The target is a bacterial heme-binding protein.

Target sequence: MTTKPALKLTHAGALKALASAVAKAESLNVPQNITIVDDGGNLLAFVRMDGAKLLSRETSMSKAITAASHRQPTSRLDPNYEIKLAIAGGGRLTNLEGGLPIFIDGHCVGAVGVGSGTGAQDVEVARAALSGVGAEDQKP

Starting nanobody (VHH) binder, numbered sequentially along the chain: QVQLQESGGGLVQAGGSLRLSCAVSGITDSINAMYWYRQAPGKQRELVAIITSGGSIFYADSAKGRFTISRDNTKNTVYLQMDNLKPEDTAVYYCNAQEGKDEYWGQGTQVTVSS

This is the structural model for those sequences.
Amino acid sequence: MTTKPALKLTHAGALKALASAVAKAESLNVPQNITIVDDGGNLLAFVRMDGAKLLSRETSMSKAITAASHRQPTSRLDPNYEIKLAIAGGGRLTNLEGGLPIFIDGHCVGAVGVGSGTGAQDVEVARAALSGVGAEDQKP
Amino acid sequence: QVQLQESGGGLVQAGGSLRLSCAVSGITDSINAMYWYRQAPGKQRELVAIITSGGSIFYADSAKGRFTISRDNTKNTVYLQMDNLKPEDTAVYYCNAQEGKDEYWGQGTQVTVSS
Repeated sequence: MTTKPALKLTHAGALKALASAVAKAESLNVPQNITIVDDGGNLLAFVRMDGAKLLSRETSMSKAITAASHRQPTSRLDPNYEIKLAIAGGGRLTNLEGGLPIFIDGHCVGAVGVGSGTGAQDVEVARAALSGVGAEDQKP
Repeated sequence: QVQLQESGGGLVQAGGSLRLSCAVSGITDSINAMYWYRQAPGKQRELVAIITSGGSIFYADSAKGRFTISRDNTKNTVYLQMDNLKPEDTAVYYCNAQEGKDEYWGQGTQVTVSS
């Protein structure tokens, strides 16, 4: 077989995940940058909440891309290679906490990346994005 | 449990306006976001607008510039103001509430836009 069927995260699904993450960030009173990507790491949705840190625009994207690429939380990547991972990925990859893959029906359909809080806050907001679309919970 | 009741639908001439209401009752403290969806005959239900519990608002492209979502916390009601209506806006409009993993739906209100 030269092709196979695939599940694709829609932009409506990405907006739903984004809104759920924003709601959690609002409840924590921690403004965030939140990125939703598809399974290829392509941007589907993004928000910079008012008051979120500038750097987290880039790191939320890197966290999402890394989680999609590796199909696991960014926090599970080997911490001893943090700088090497970032250099080897040309700044597109990171093991900073806050990136989680989106699994629906056993398929990785995308990922979420969250930044501007503590690592734990970033992960909590990312888990809310997963919950909002009925994705499998992802423990860091 | 959360219960949702839409109202405000009806027949309107093209170029006109309607304001849909979604009355929310029950235990509402944990609702994350409220949504408007619509479903035209023979089409899939599509997202129109979102308002989060904290007041952040998102629109689908089809709604931008003509539709406005809002909320009145004192009445536990979410609104969809629809301006410059077109026949393509003819659909059943549904209110939806997200509470963690749980979703609640209203029964829908019909909007019909005549030429």

The structures and binding effects described here are all model predictions, and none is an experimental finding.

Q: The starting design is the first reference. The binder's Gly54 (CDR2) makes a backbone hydrogen bond to the target's Glu26, and its Gln98 (CDR3) grazes the target's Lys16, Ser131 and Gly132. Is G54K/Q98K harmful or helpful?

A: Very harmful, by prediction, so the reference stays. The variant has no reliable docked position, and although lysine seems a natural partner for glutamate, there are no contacts to show what goes wrong.

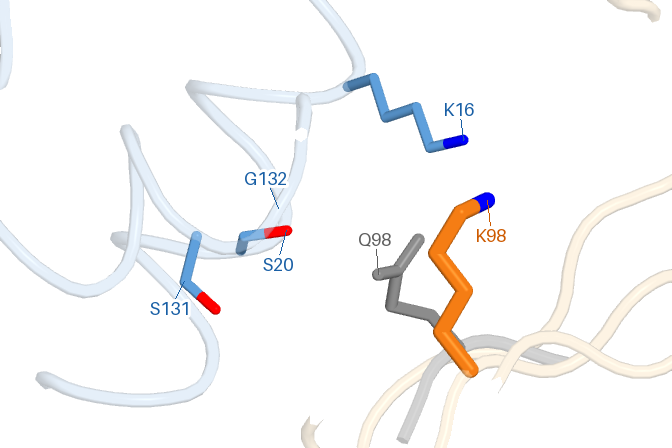
Q98K overlaid on the reference pose near target Lys16, Ser131 and Gly132, with the old side chain gray, the new one orange and target residues blue. Each close-up shows one of several predicted models, with close polar atoms joined by dashes; the text goes by what most predictions agree on, which may be fewer bonds.

Q: Binder Ala33 (CDR1) has no lasting target contact, Gln98 grazes the surface, and Lys101 (CDR3) brushes target Ser131. Does A33L/Q98K/K101G retain less affinity than the reference?

A: Yes, far less is predicted, and the edits are dropped. The binding arrangement becomes uncertain. Both rounds so far include Q98K, but its changing companions prevent a verdict on it.

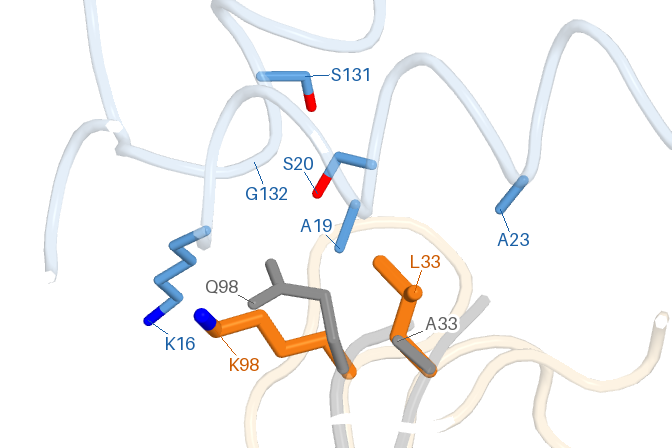
Q98K and A33L overlaid on the reference pose, with target Lys16, Ala19, Ala23 and Gly132.

Q: Binder Gly55 (CDR2) just reaches target Glu26, and Gly100 (CDR3) skims target Ser131 and Gly132. Would G55N/G100T hurt the binder's grip?

A: Yes, modelled binding weakens greatly, leaving the reference unchanged. No dependable complex emerges. Glycine permits tight turns and close approaches, so either loop may need it despite making little contact.

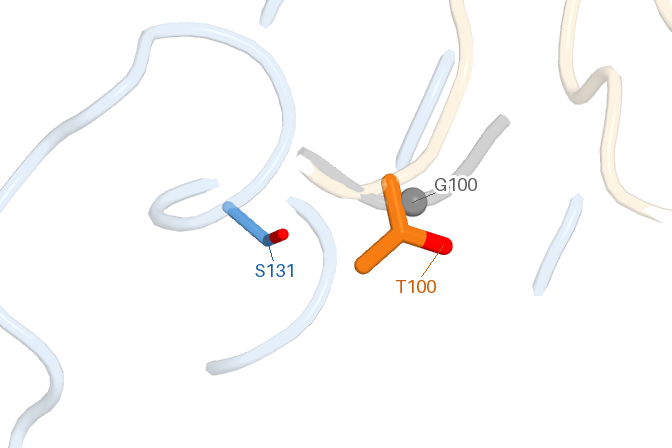
G100T beside target Ser131.

Q: Binder Gly54 and Gly55 lie by target Glu26, the former hydrogen-bonding to it, while Gln98 lightly touches target Lys16, Ser131 and Gly132. Is G54H/G55R/Q98L harmful or helpful?

A: Strongly harmful in the model, and it is set aside. Its placement is unresolved. Replacing adjacent glycines may strain the CDR2 turn more than arginine's attraction to Glu26 can repay, though Leu98 could also contribute.

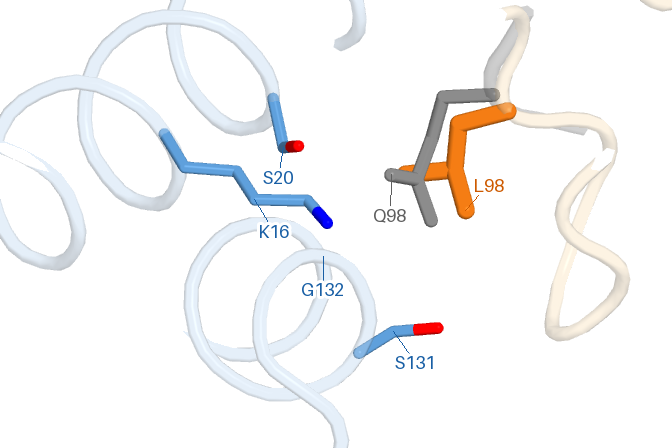
Q98L overlaid on the reference pose, with target Lys16, Ser20, Ser131 and Gly132.

Q: In the binder's CDR2, Gly55 brushes target Glu26, Ser56 hydrogen-bonds to it, and Phe58 rests against target Leu18 and Ala19. Does G55L/S56L/F58I retain less affinity than the reference?

A: Yes, computed affinity falls steeply, so the reference holds. The model cannot seat this variant with confidence. Leucine lacks the hydroxyl that serves Glu26, and isoleucine lacks phenylalanine's broad face, so either loss could matter.

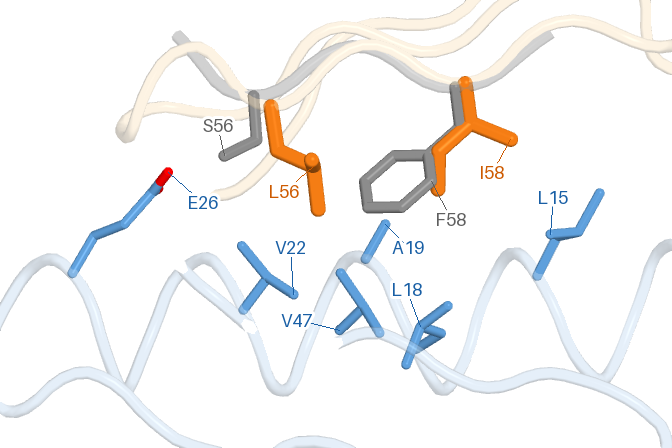
F58I and S56L overlaid on the reference pose, with target Leu18, Ala19, Val22 and Glu26.

Q: Binder Tyr35 (CDR1) lies against target Lys16, while Thr52 (CDR2) touches target Ala19 and hydrogen-bonds to Glu26. Would Y35V/T52L hurt the grip?

A: Yes, binding is expected to be much weaker, and neither edit is kept. No clear binding mode remains. Valine is probably too short to cover the lysine as tyrosine does, and leucine's side chain cannot hydrogen-bond to the glutamate.

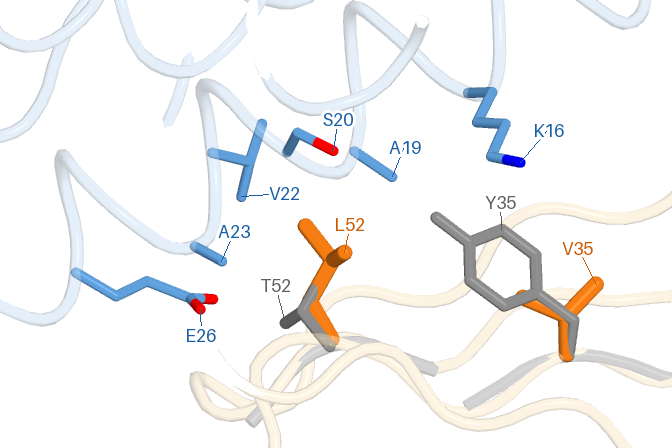
T52L and Y35V overlaid on the reference pose, with target Lys16, Ala19, Ala23 and Glu26.

Q: Binder Asn32 (CDR1) grazes target Ala23, Ser53 (CDR2) grazes Ala23 and Glu26, and Lys101 brushes target Ser131. Is N32L/S53D/K101S harmful or helpful?

A: Severely harmful, the prediction says, and the reference stands. The variant docks only uncertainly. One plausible cause is repulsion between the new Asp53 and Glu26, but the edits cannot be separated.

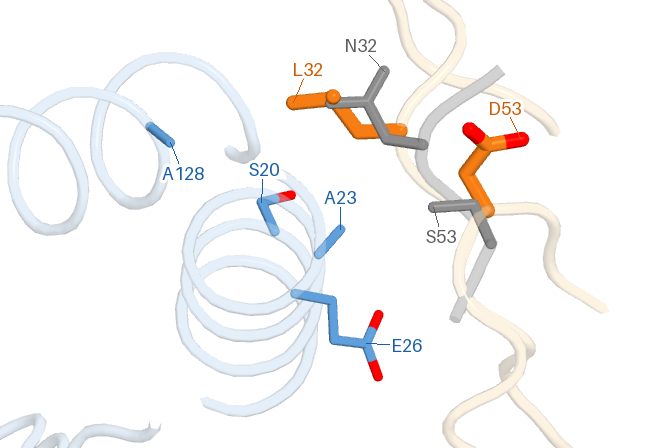
N32L and S53D near target Ser20, Ala23 and Glu26.

Q: Binder Gly55 sits at the fringe of target Glu26, and Gln98 at the fringe of target Lys16, Ser131 and Gly132. Does G55D/Q98R retain less affinity than the reference?

A: Yes, much less in the model, so it is discarded. Its contacts cannot be trusted. Each new charge would lie near a like charge, and Gly55 has now been replaced in several failed variants, hinting that the turn needs glycine.

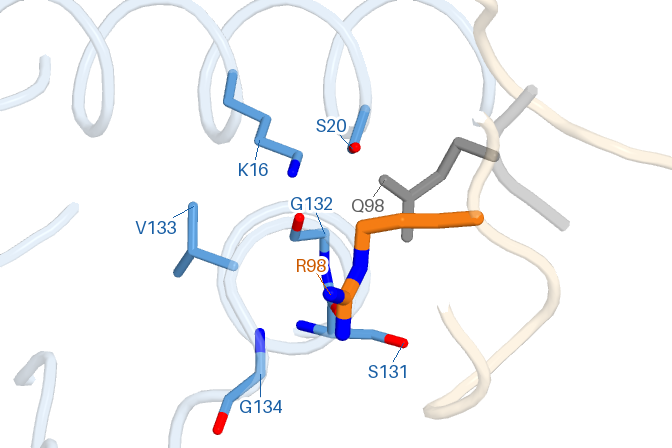
Q98R with target Lys16, Ser20, Ser131 and Gly132.

Q: Binder Ala33 makes no steady contact, and Gly54 bonds through its backbone to target Glu26. Would A33L/G54K hurt the grip?

A: No, predicted binding improves greatly, and this becomes the reference. Leu33 packs against target Ala19, Ser20 and Ala23, while Lys54 lies against Glu26 in place of the backbone bond. Elsewhere in the binder, Phe58 gains target Val22, Gln98 hydrogen-bonds to the backbone of target Gly132, and Thr52 leaves Ala19.

Small residues leave a shallow patch on the target helix, which leucine probably fills better than alanine. Lysine also complements Glu26 in charge, although no salt bridge appears. Each edit has already featured in a failed variant containing Q98K, so the combination seems to matter and neither earns sole credit.

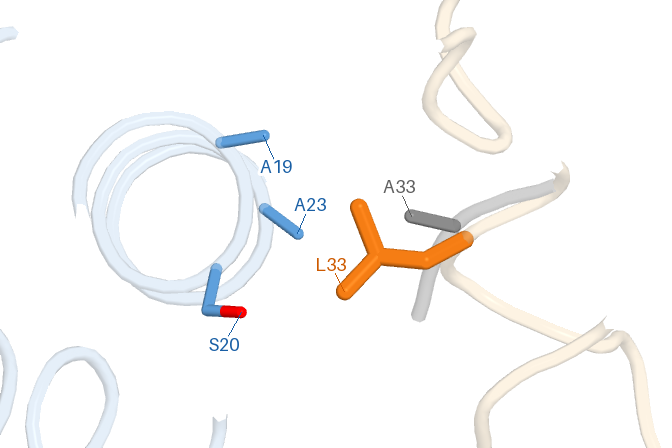
A33L with target Ala19, Ser20 and Ala23.

Q: Binder Thr52 now contacts target Ala23 and hydrogen-bonds to Glu26, Lys54 leans on Glu26, and Glu103 (CDR3) forms a salt bridge with target Lys16. Is T52M/K54V/E103Y harmful or helpful?

A: Very harmful, as modelled, so the A33L/G54K reference remains. No convincing complex forms. The edits remove polar partners of both Glu26 and Lys16. As with leucine earlier, losing the hydroxyl at position 52 is a reasonable suspect.

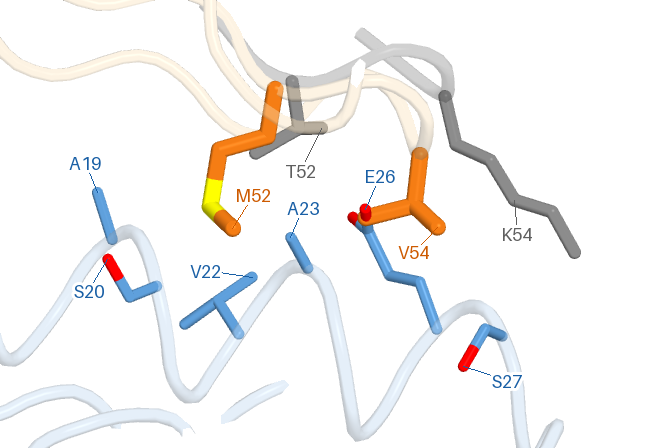
T52M and K54V overlaid on the reference pose, with target Val22, Ala23 and Glu26.

Q: Binder Asn32 skims target Ala23, Ile57 (CDR2) has no steady contact, and Gln98 hydrogen-bonds to the backbone of target Gly132. Does N32D/I57T/Q98K retain less affinity than the reference?

A: No, it is predicted to hold more, and all these edits join the reference. Neither Asp32 nor Thr57 touches the target consistently, while Lys98 keeps the Gly132 bond, as its amine is well suited to do. Binder Ile50 gains contact with target Lys16, but framework Leu47 leaves target Ala12 and the Glu103 salt bridge to Lys16 disappears.

These shifts do not readily explain the gain. They do suggest that the salt bridge is dispensable and that Q98K, present in the early failures, depends on its surroundings.

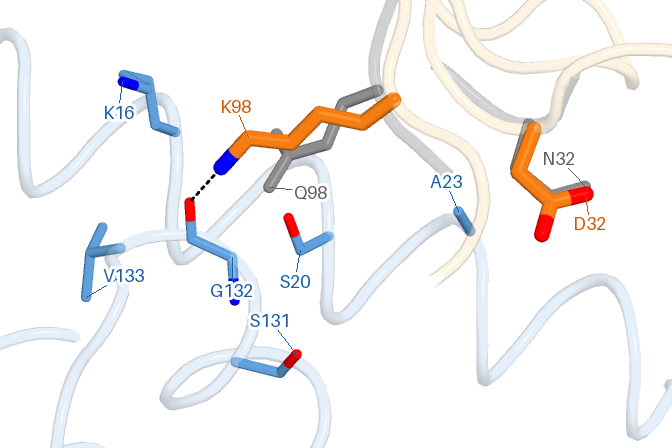
Q98K and N32D with target Lys16, Ala23, Ser131 and Gly132.

Q: Binder Tyr35 rests on target Lys16, and Phe58 covers target Leu18, Ala19 and Val22. Would Y35G/F58Y hurt the grip?

A: Yes, the computed grip is far weaker, and the reference is kept. The variant lacks a credible placement. Glycine strips away the ring beside Lys16, echoing the earlier valine, while tyrosine may push a hydroxyl into a nonpolar patch.

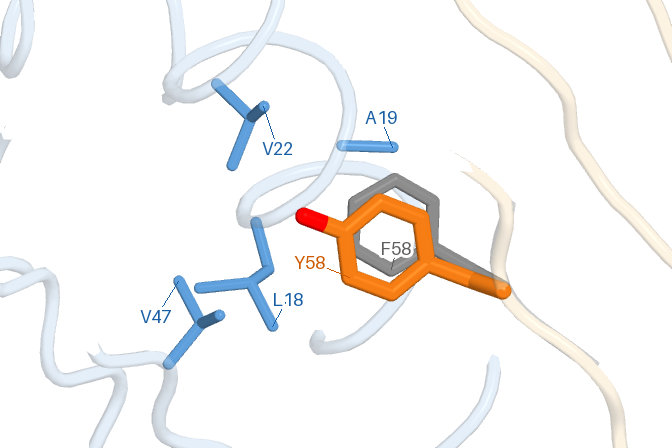
F58Y with target Leu18, Ala19 and Val22.

Q: Binder Lys54 lies against target Glu26, and Tyr59 (CDR2) only brushes target Leu15. Is K54D/Y59R harmful or helpful?

A: Decidedly harmful, with a large predicted loss, so it goes no further. The docking is unreliable. Aspartate would put negative charge beside Glu26, though that cannot explain other failures at position 54, and Arg59 may share responsibility.

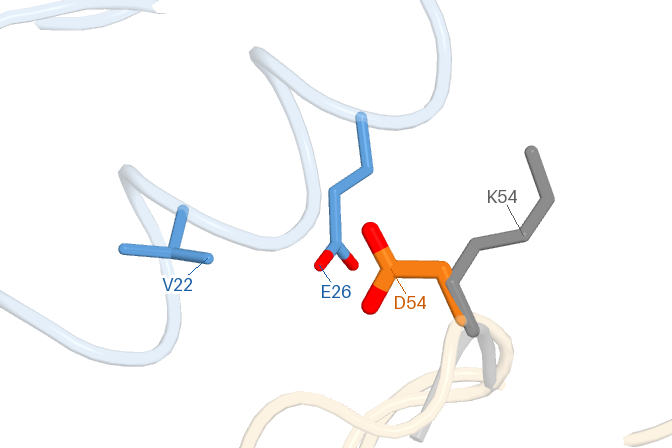
K54D overlaid on the reference pose, with target Val22 and Glu26.

Q: Binder Leu33 sits on target Ala19, Ser20 and Ala23, and Phe58 on target Leu18, Ala19 and Val22. Does L33F/F58E retain less affinity than the reference?

A: Yes, far less is expected, and the reference is unchanged. The model finds no settled fit. Phenylalanine may be too bulky for the shallow site at position 33, and glutamate is a poor match for the hydrophobic surface under position 58.

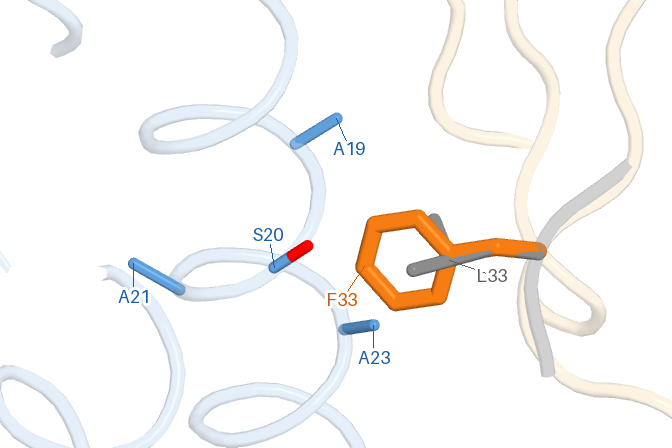
L33F overlaid on the reference pose, with target Ala19, Ser20 and Ala23.

Q: Binder Lys54 contacts target Glu26, while Phe58 lies across target Leu18, Ala19 and Val22. Would K54Y/F58R hurt the grip?

A: Yes, modelled binding drops sharply, and the edits are rejected. Again the bound arrangement is in doubt. Every replacement for Phe58 has appeared in a failed variant, suggesting that this patch prefers a plain aromatic ring, although each came with other edits.

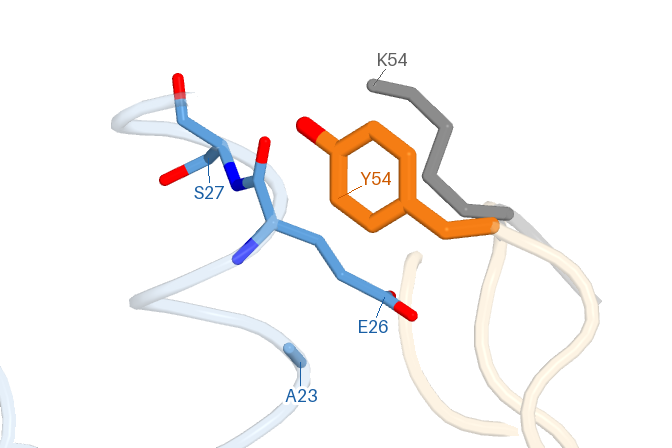
K54Y overlaid on the reference pose, with target Ala23, Glu26 and Ser27.

Q: Which design is best overall?

A: The reference carrying N32D/A33L/G54K/I57T/Q98K, which has a confidently modelled interface and is predicted to bind far better than the start.

Final sequence: QVQLQESGGGLVQAGGSLRLSCAVSGITDSIDLMYWYRQAPGKQRELVAIITSKGSTFYADSAKGRFTISRDNTKNTVYLQMDNLKPEDTAVYYCNAKEGKDEYWGQGTQVTVSS

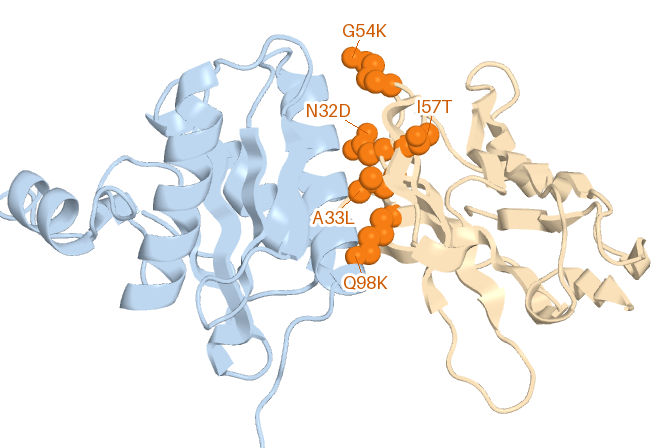
The final complex, with the target pale blue, the binder pale orange and side chains that differ from the start as orange spheres.

Q: What does this target want from a binder?

A: The predictions favor nonpolar cover for a helical face, with polar partners at its edges. In the final design, the binder's Leu33, Ile50 and Phe58 surround target Ala19, with leucine extending to Ser20 and Ala23 and the aromatic ring to Leu18 and Val22. Target Glu26 takes hydrogen bonds from the small hydroxyl side chains of Thr52 and Ser56, with Lys54 alongside. Target Lys16 is held by packing from Tyr35 and Ile50 and a hydrogen bond from framework Tyr37. Position 98 suits a long hydrogen-bond donor, glutamine or lysine, that reaches the backbone of target Gly132.

The predictions disfavor acidic residues near Glu26, hydrophobic replacements for its hydroxyl partners, shrinking Tyr35, and replacing Gly55 or Phe58. Since every round combines edits, these preferences are inferences, and an edit that fails in one combination can still belong in a better one.